The target was ribonuclease VapC from Bacteroidota.

Target sequence: MICLDTSVFIDYFRKKNKERTLLFQLADQRKTFLTTSITKFEVLRGATKAQQFFWETIFGRIEVLPFDDESANIAADIFQKLKSQNKLIGIPDLLIASVAIQHQLPLATLNTREFEKVNDLKLYSN

Starting nanobody, numbered sequentially rather than by an antibody scheme: QVQLQESGGGLVQPGGSLRLSCAASGSTFSINLMGWYRQAPGKQRELVAAIEYGDITAYADSVKGRFTISRDNAKNTVYLQMNSLKPEDTAVYYCTAAQYDSTYDYWGQGTQVTVSS

Predicted starting complex, target first:
């Protein structure tokens, strides 16, 4: 099972050659996908009415993990660690990482430079 | 900068079929999604079907199994095959197109579909 971040969905939607997208390659390998409520929010907030219906259909087919109290504790720990190391990442990425860590899931992302700073996060290598 | 031209509407009996077409012209290379909305008199416009460039589709529950959306990427044209039509399918059908980063959808002028005895 693989957790997908926002960059994976945006890459798929944006490219006309779907075979070159990470999402297609993972689906071709028959991987089971999950995502986070943070990713769902990030995709939907930038979508038009027609795009929102399309994305809601996609998110109805993929399990969406919530950001909850345990996620918040993990996110706070990650934040303090990165702050002390002067390696802060963006808050949405931090929250996504916390949910993936909570569920012990590898994260697939096109934004590996930011997420590799989070030591407890397992990154999926293709 | 994108113009949408619908065709294929008309009058049909219940149980009949129609095929709608929508051709996109202008700056079409950035279009990632095309679809169909409909609006019956006195009702809000509702989504019918959408298709993204990689052929992933979405349908309203009310039309699943009866309507099929498809596209010809070379012609920037989307089609809506409408089978087993019912009087409640009577509406003006609008083609729409969206680009990835756009906060704006493009809309066609609409084509009337009437399902009546």
């Amino acid at each position: 099972m693989i957790c997908l971040d926002t960059s994976v969905f945006i890459d798929y939607f944006r490219k006309k050659n779907k075979e070159r997208t990470l999402l297609f390659q993972l689906a071709d390998q028959r991987k089971t996908f999950l995502t986070t409520s943070i990713t769902k929010f990030e995709v939907l907030r930038g979508a038009t009415k027609a795009q929102q219906f399309f994305w809601e259909t996609i998110f109805g087919r993929i399990e969406v993990l919530p950001f909850d109290d345990e996620s918040a504790n993990i996110a706070a720990d990650i934040f303090q660690k990165l702050k002390s190391q002067n390696k802060l990442i963006g808050i949405p990425d931090l929250l996504i990482a916390s949910v993936a860590i909570q569920h012990q899931l590898p994260l697939a992302t096109l934004n590996t430079r930011e997420f590799e700073k989070v030591n407890d996060l397992k990154l999926y290598s293709n | 900068q994108v113009q949408l031209q619908e065709s294929g509407g008309g009058l049909v009996q219940p149980g009949g079929s129609l095929r709608l077409s929508c051709a996109a012209s202008g700056s079409t290379f950035s279009i990632n999604l095309m679809g169909w909305y409909r609006q019956a008199p006195g009702k809000q416009r509702e989504l019918v079907a959408a298709i993204e460039y990689g052929d992933i589709t979405a349908y309203a529950d009310s039309v699943k199994g009866r309507f099929t959306i498809s596209r010809d990427n070379a012609k920037n044209t989307v089609y809506l095959q409408m089978n087993s039509l019912k009087p409640e399918d009577t509406a003006v059908y609008y083609c729409t197109a969206a680009q990835y980063d756009s906060t704006y959808d493009y809309w066609g002028q609409g084509t009337q579909v009437t399902v009546s005895s």

All structures and outcomes here were computed, and none rests on a binding measurement.

## Candidate 1

With Y59F and D105Y, predicted binding weakened sharply, and the starting design remained the current lead. Binder Asp105, in CDR3, had hydrogen-bonded to target Thr48, whereas binder Tyr59, in CDR2, only grazed target Phe53. A bulky ring may have been a poor substitute for the carboxylate, but the new contacts could not be modelled reliably.

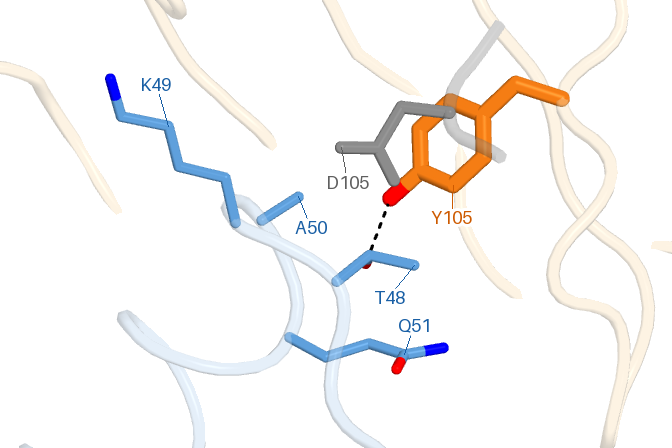
D105Y near target Thr48, Lys49, Ala50 and Gln51, with the old side chain gray, the new one orange and target residues blue. The close-ups each come from a single predicted structure, whose polar contacts are dashed; a bond that most other predictions lack is treated as absent in the text.

## Candidate 2

In the Y53I, Y59H variant, predicted recognition of the target was poorer than in the current lead. Binder Tyr53, in CDR2, had rested against target Lys16, and isoleucine may cover a lysine chain less well than a flat ring. The variant's placement was uncertain, and Y59H could also have contributed.

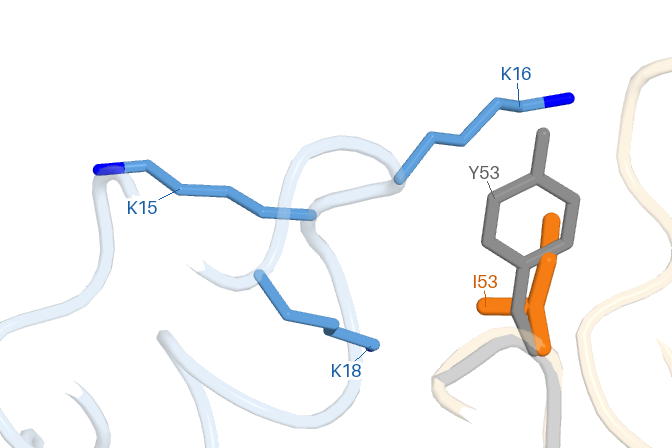
Y53I near target Lys15, Lys16 and Lys18.

## Candidate 3

As for N32P, E52Y, A58L and D105N, the binder was predicted to bind far worse. Binder Asn32, in CDR1, had hydrogen-bonded to the backbone of target Phe13, and binder Glu52, in CDR2, had formed a salt bridge with target Lys18. Proline and tyrosine could not reproduce these interactions, although no dependable model showed which mutation mattered.

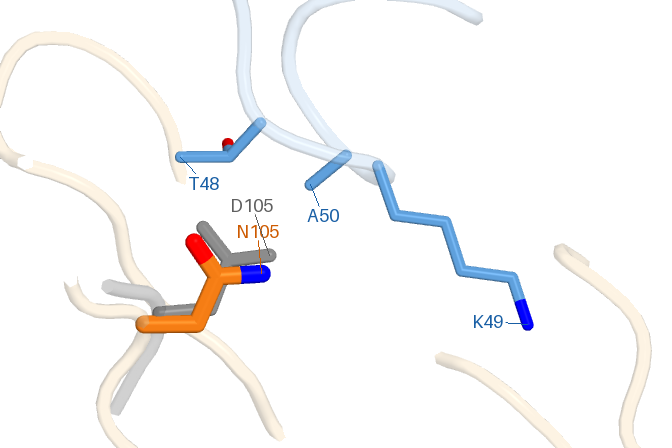
D105N near target Thr48, Lys49 and Ala50, overlaid on the earlier design's pose.

## Candidate 4

Y59T with D105T was predicted to weaken the interaction, leaving the binding geometry unresolved. Threonine can hydrogen-bond but is uncharged and branched, so it may not have replaced binder Asp105 against target Thr48.

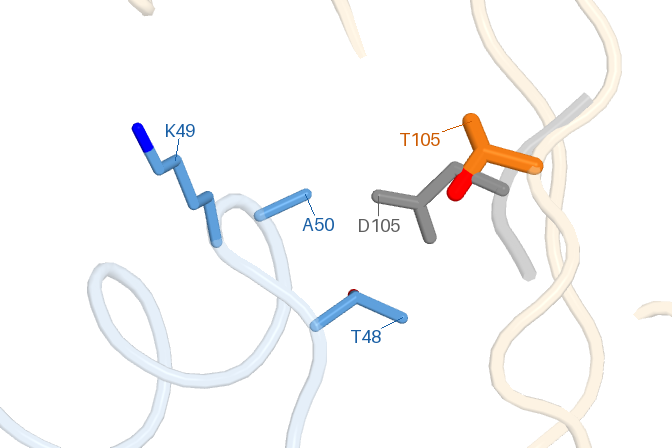
D105T near target Thr48, Lys49 and Ala50.

## Candidate 5

Predicted affinity after F29S, E52D, Q99E and S102K was essentially unchanged, and the current lead was retained. The shorter binder Asp52 kept the hydrogen bond to target Tyr12 and packing on Phe54, but lost the Lys18 salt bridge and packing on Tyr12. Binder Ser29 lost the backbone bond to target Lys16, Glu99 preserved the one to target Gln51, and Lys102 remained peripheral. The salt bridge therefore appeared dispensable, unless another change compensated.

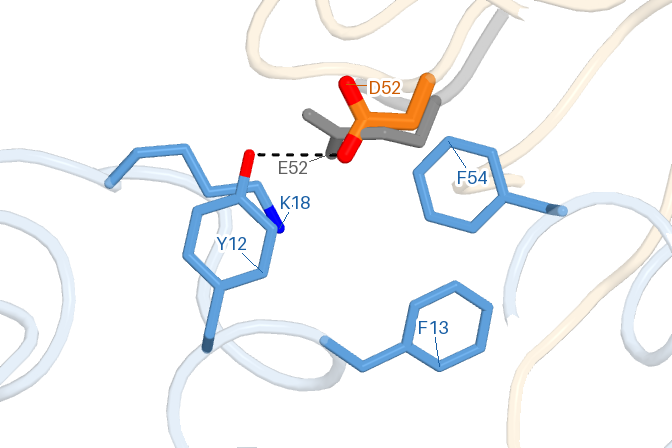
E52D near target Tyr12, Phe13, Lys18 and Phe54.

## Candidate 6

The F29G, E52R, T57K, S102A variant was a much weaker predicted binder than the current lead. Arginine replaced the binder's acid beside target Lys18, and lysine replaced binder Thr57, whose backbone had bonded to target Arg61. Charge repulsion was plausible, though no reliable complex supported it.

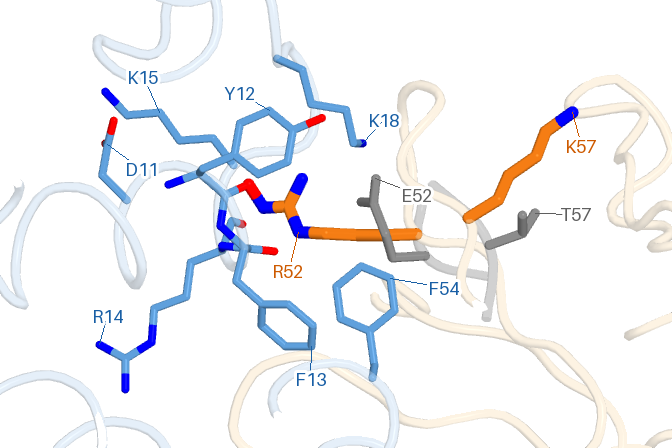
E52R and T57K near target Tyr12, Lys15, Lys18 and Phe54.

## Candidate 7

With T57S and D105S, predicted binding weakened and the binder's position became uncertain. Serine could in principle keep the backbone bond from binder position 57 to target Arg61. The lost carboxylate beside target Thr48 was thus the likelier cause.

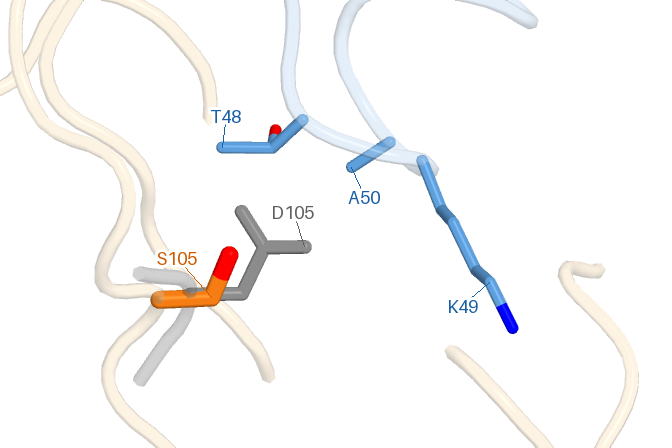
D105S near target Thr48, Lys49 and Ala50.

## Candidate 8

In the F29W, L33W variant, predicted recognition fell below that of the current lead. Binder Leu33, in CDR1, had nestled among target Phe13, Ala50, Gln51 and Phe54. Tryptophan may have been too large there, although its fit remained unresolved.

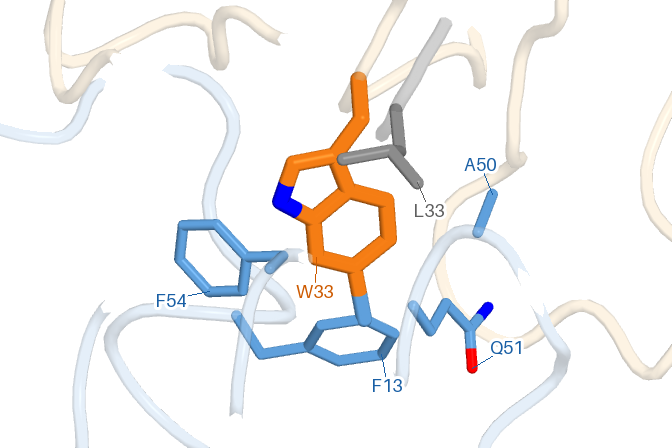
L33W near target Phe13, Ala50, Gln51 and Phe54.

## Candidate 9

As for S30Y, N32V, Y53W and T57L, the binder ended up with far worse predicted binding. Larger rings replaced binder Ser30 and Tyr53 near target Lys16, and branched valine replaced binder Asn32 against target Phe13. Crowding was possible, but no trustworthy arrangement emerged.

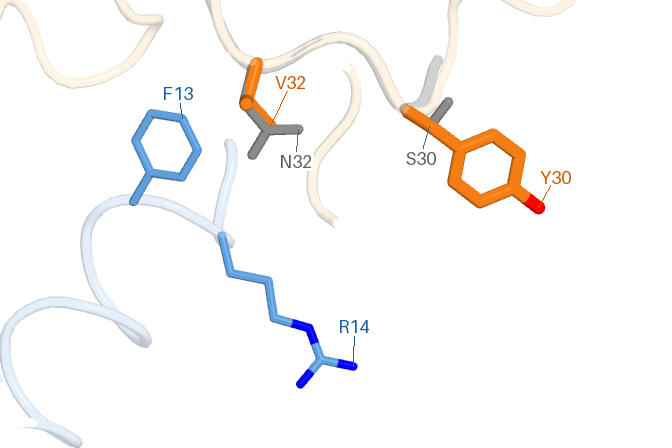
S30Y and N32V near target Phe13 and Arg14, overlaid on the earlier design's pose.

## Candidate 10

S102K with T103G was predicted to strengthen the interaction, and this variant became the current lead. Both CDR3 positions only brushed target Thr48 before and after, so their own contacts did not explain the gain. Elsewhere, binder Ala50 gained packing against target Phe53, perhaps through a small shift in how the binder sat.

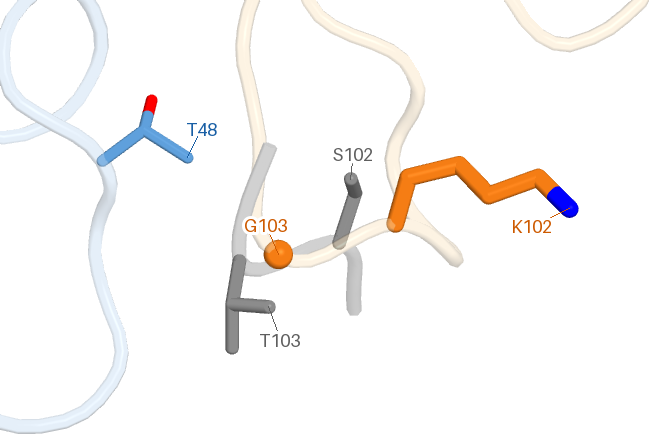
S102K and T103G near target Thr48.

## Candidate 11

Predicted affinity after Y104F and D105N was greatly reduced. In the current lead, binder Tyr104 only skimmed target Thr48, while Asp105 hydrogen-bonded to both Thr48 and the target's Ala50 backbone. Asparagine is similar in shape but neutral, which suggested that the charge mattered, though the new contacts were uncertain.

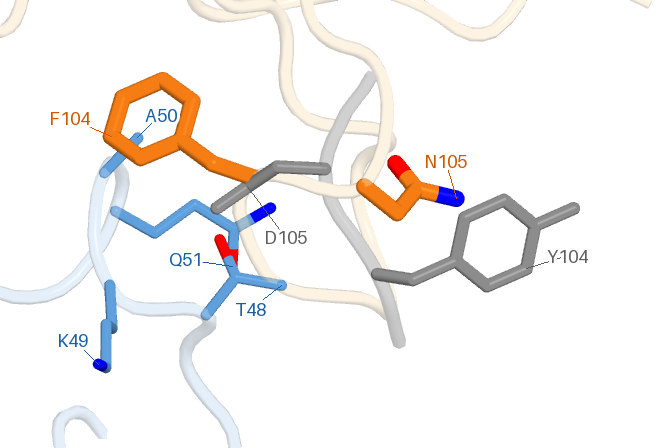
Y104F and D105N near target Thr48, Lys49, Ala50 and Gln51, overlaid on the earlier design's pose.

## Candidate 12

The L33T, G103P variant was a far weaker predicted binder than the current lead, with no settled binding mode. Smaller, polar threonine may have underfilled the space binder Leu33 occupied beside target Phe13 and Phe54. Proline may also have restricted CDR3.

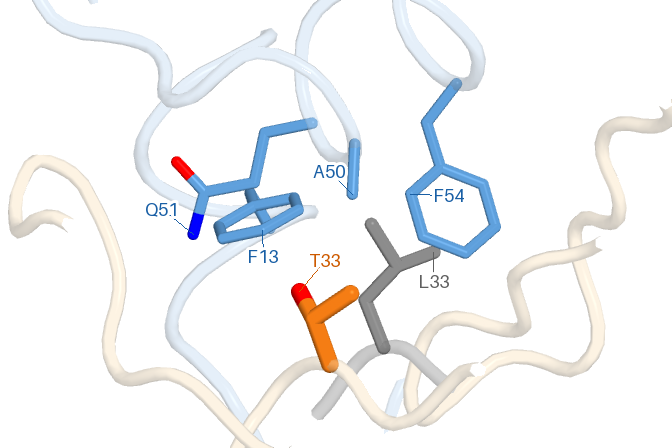
L33T near target Phe13, Ala50, Gln51 and Phe54.

## Candidate 13

With T57R, A58Y, Y59L and T96I, predicted binding dropped steeply. Binder Ala58, in CDR2, had lain against target Phe53 and Thr57, possibly leaving no room for tyrosine, and the new arginine risked repelling target Arg61. The model was too uncertain to confirm either idea.

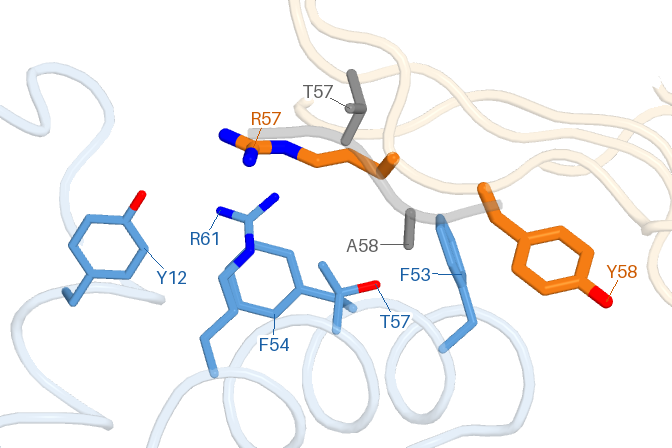
T57R and A58Y near target Phe53, Phe54, Thr57 and Arg61.

## Candidate 14

In the E52D, A98S variant, predicted recognition was greatly improved, making it the current lead. Binder Ala98, in CDR3, had merely packed against target Gln51, whereas the serine hydrogen-bonded to both Thr48 and Gln51. Binder Asp52 gave up the salt bridge but kept its contacts with target Tyr12 and Phe54.

Binder Ile31 and Asn32 gained backbone-mediated bonds to target Lys16 and Arg14, respectively, while binder Tyr37 lost its bond to target Ala50. Because E52D had appeared in neutral candidate 5, the new hydroxyl was the likelier contributor, although it was not tested alone.

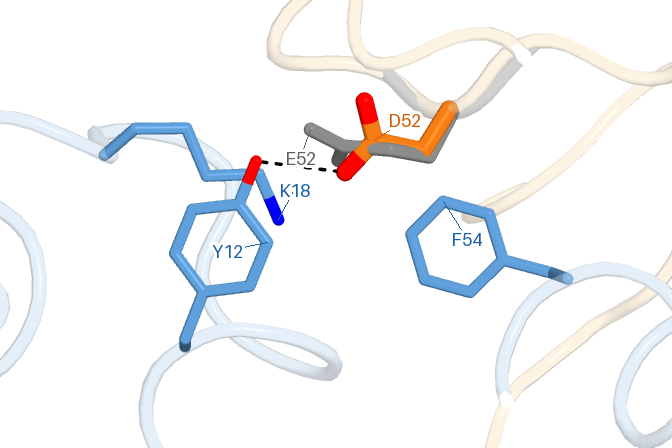
E52D near target Tyr12, Lys18 and Phe54.

## Candidate 15

As for G54D, I56Y, A58W and Q99T, the binder was expected to bind far worse and could not be placed reliably. Binder Ile56 had packed against target Tyr12, Phe54 and Ile58, and binder Ala58 against target Phe53 and Thr57. Large aromatics may have overfilled this closely fitted, mostly hydrophobic surface.

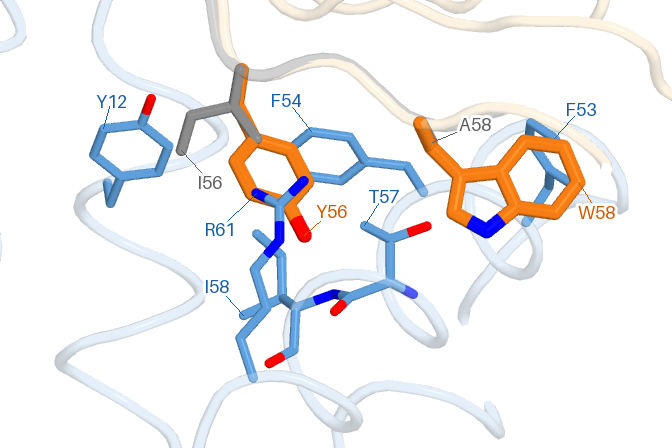
I56Y and A58W near target Tyr12, Phe53, Phe54 and Ile58, overlaid on the earlier design's pose.

## Candidate 16

F29S, N32A, T57P and G103N together were predicted to strengthen the interaction and were carried forward. Binder Ser29 and Pro57 retained the backbone bonds to target Lys16 and Arg61, and Asn103 remained peripheral. Binder Ala32 still packed on target Phe13 but lost the asparagine's hydrogen bonds. The binder also lost Ile31's bond to target Lys16, Leu33's packing on target Phe13 and Ile56's on target Ile58. Contacts therefore did not explain the gain, though proline may have stiffened CDR2 favorably.

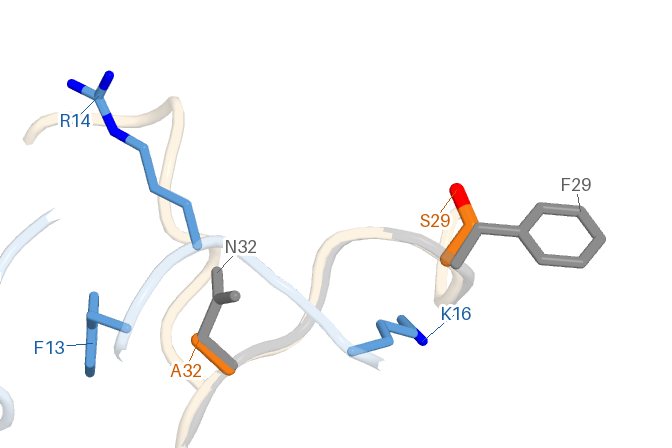
F29S and N32A near target Phe13, Arg14 and Lys16.

## What the predictions favor

Candidate 16 was the best design, with far stronger predicted binding than the start and a confidently modelled interface. It carried F29S, N32A, E52D, T57P, A98S, S102K and T103N.

Final sequence: QVQLQESGGGLVQPGGSLRLSCAASGSTSSIALMGWYRQAPGKQRELVAAIDYGDIPAYADSVKGRFTISRDNAKNTVYLQMNSLKPEDTAVYYCTASQYDKNYDYWGQGTQVTVSS

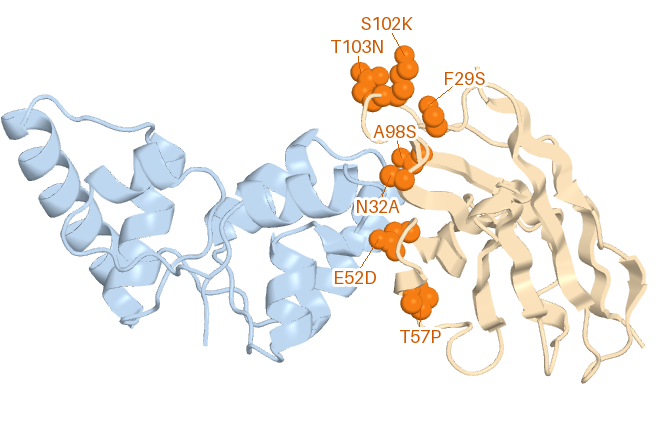
The final complex, with the target pale blue, the binder pale orange and side chains differing from the start as orange spheres.

The predictions favored compact nonpolar binder residues against the target's aromatic surface: Ala32 on Phe13, Leu33 and Ile56 on Phe54, and Leu47, Ala50 and Ala58 on Phe53. Binder Tyr53 and Tyr100 supplied rings against target Lys16 and Arg14, respectively. Short polar binder side chains provided the anchors, with Asp52 bonding to target Tyr12, Ser98 to Thr48 and Gln51, and Asp105 to Thr48 and the Ala50 backbone. Binder positions 29, 57 and 99 bonded through their backbones.

Although mutations were always tested in groups, the predictions favored keeping acids at binder positions 52 and 105 and leucine at 33, and avoiding bulky residues at 56 and 58 and positive charge at 57.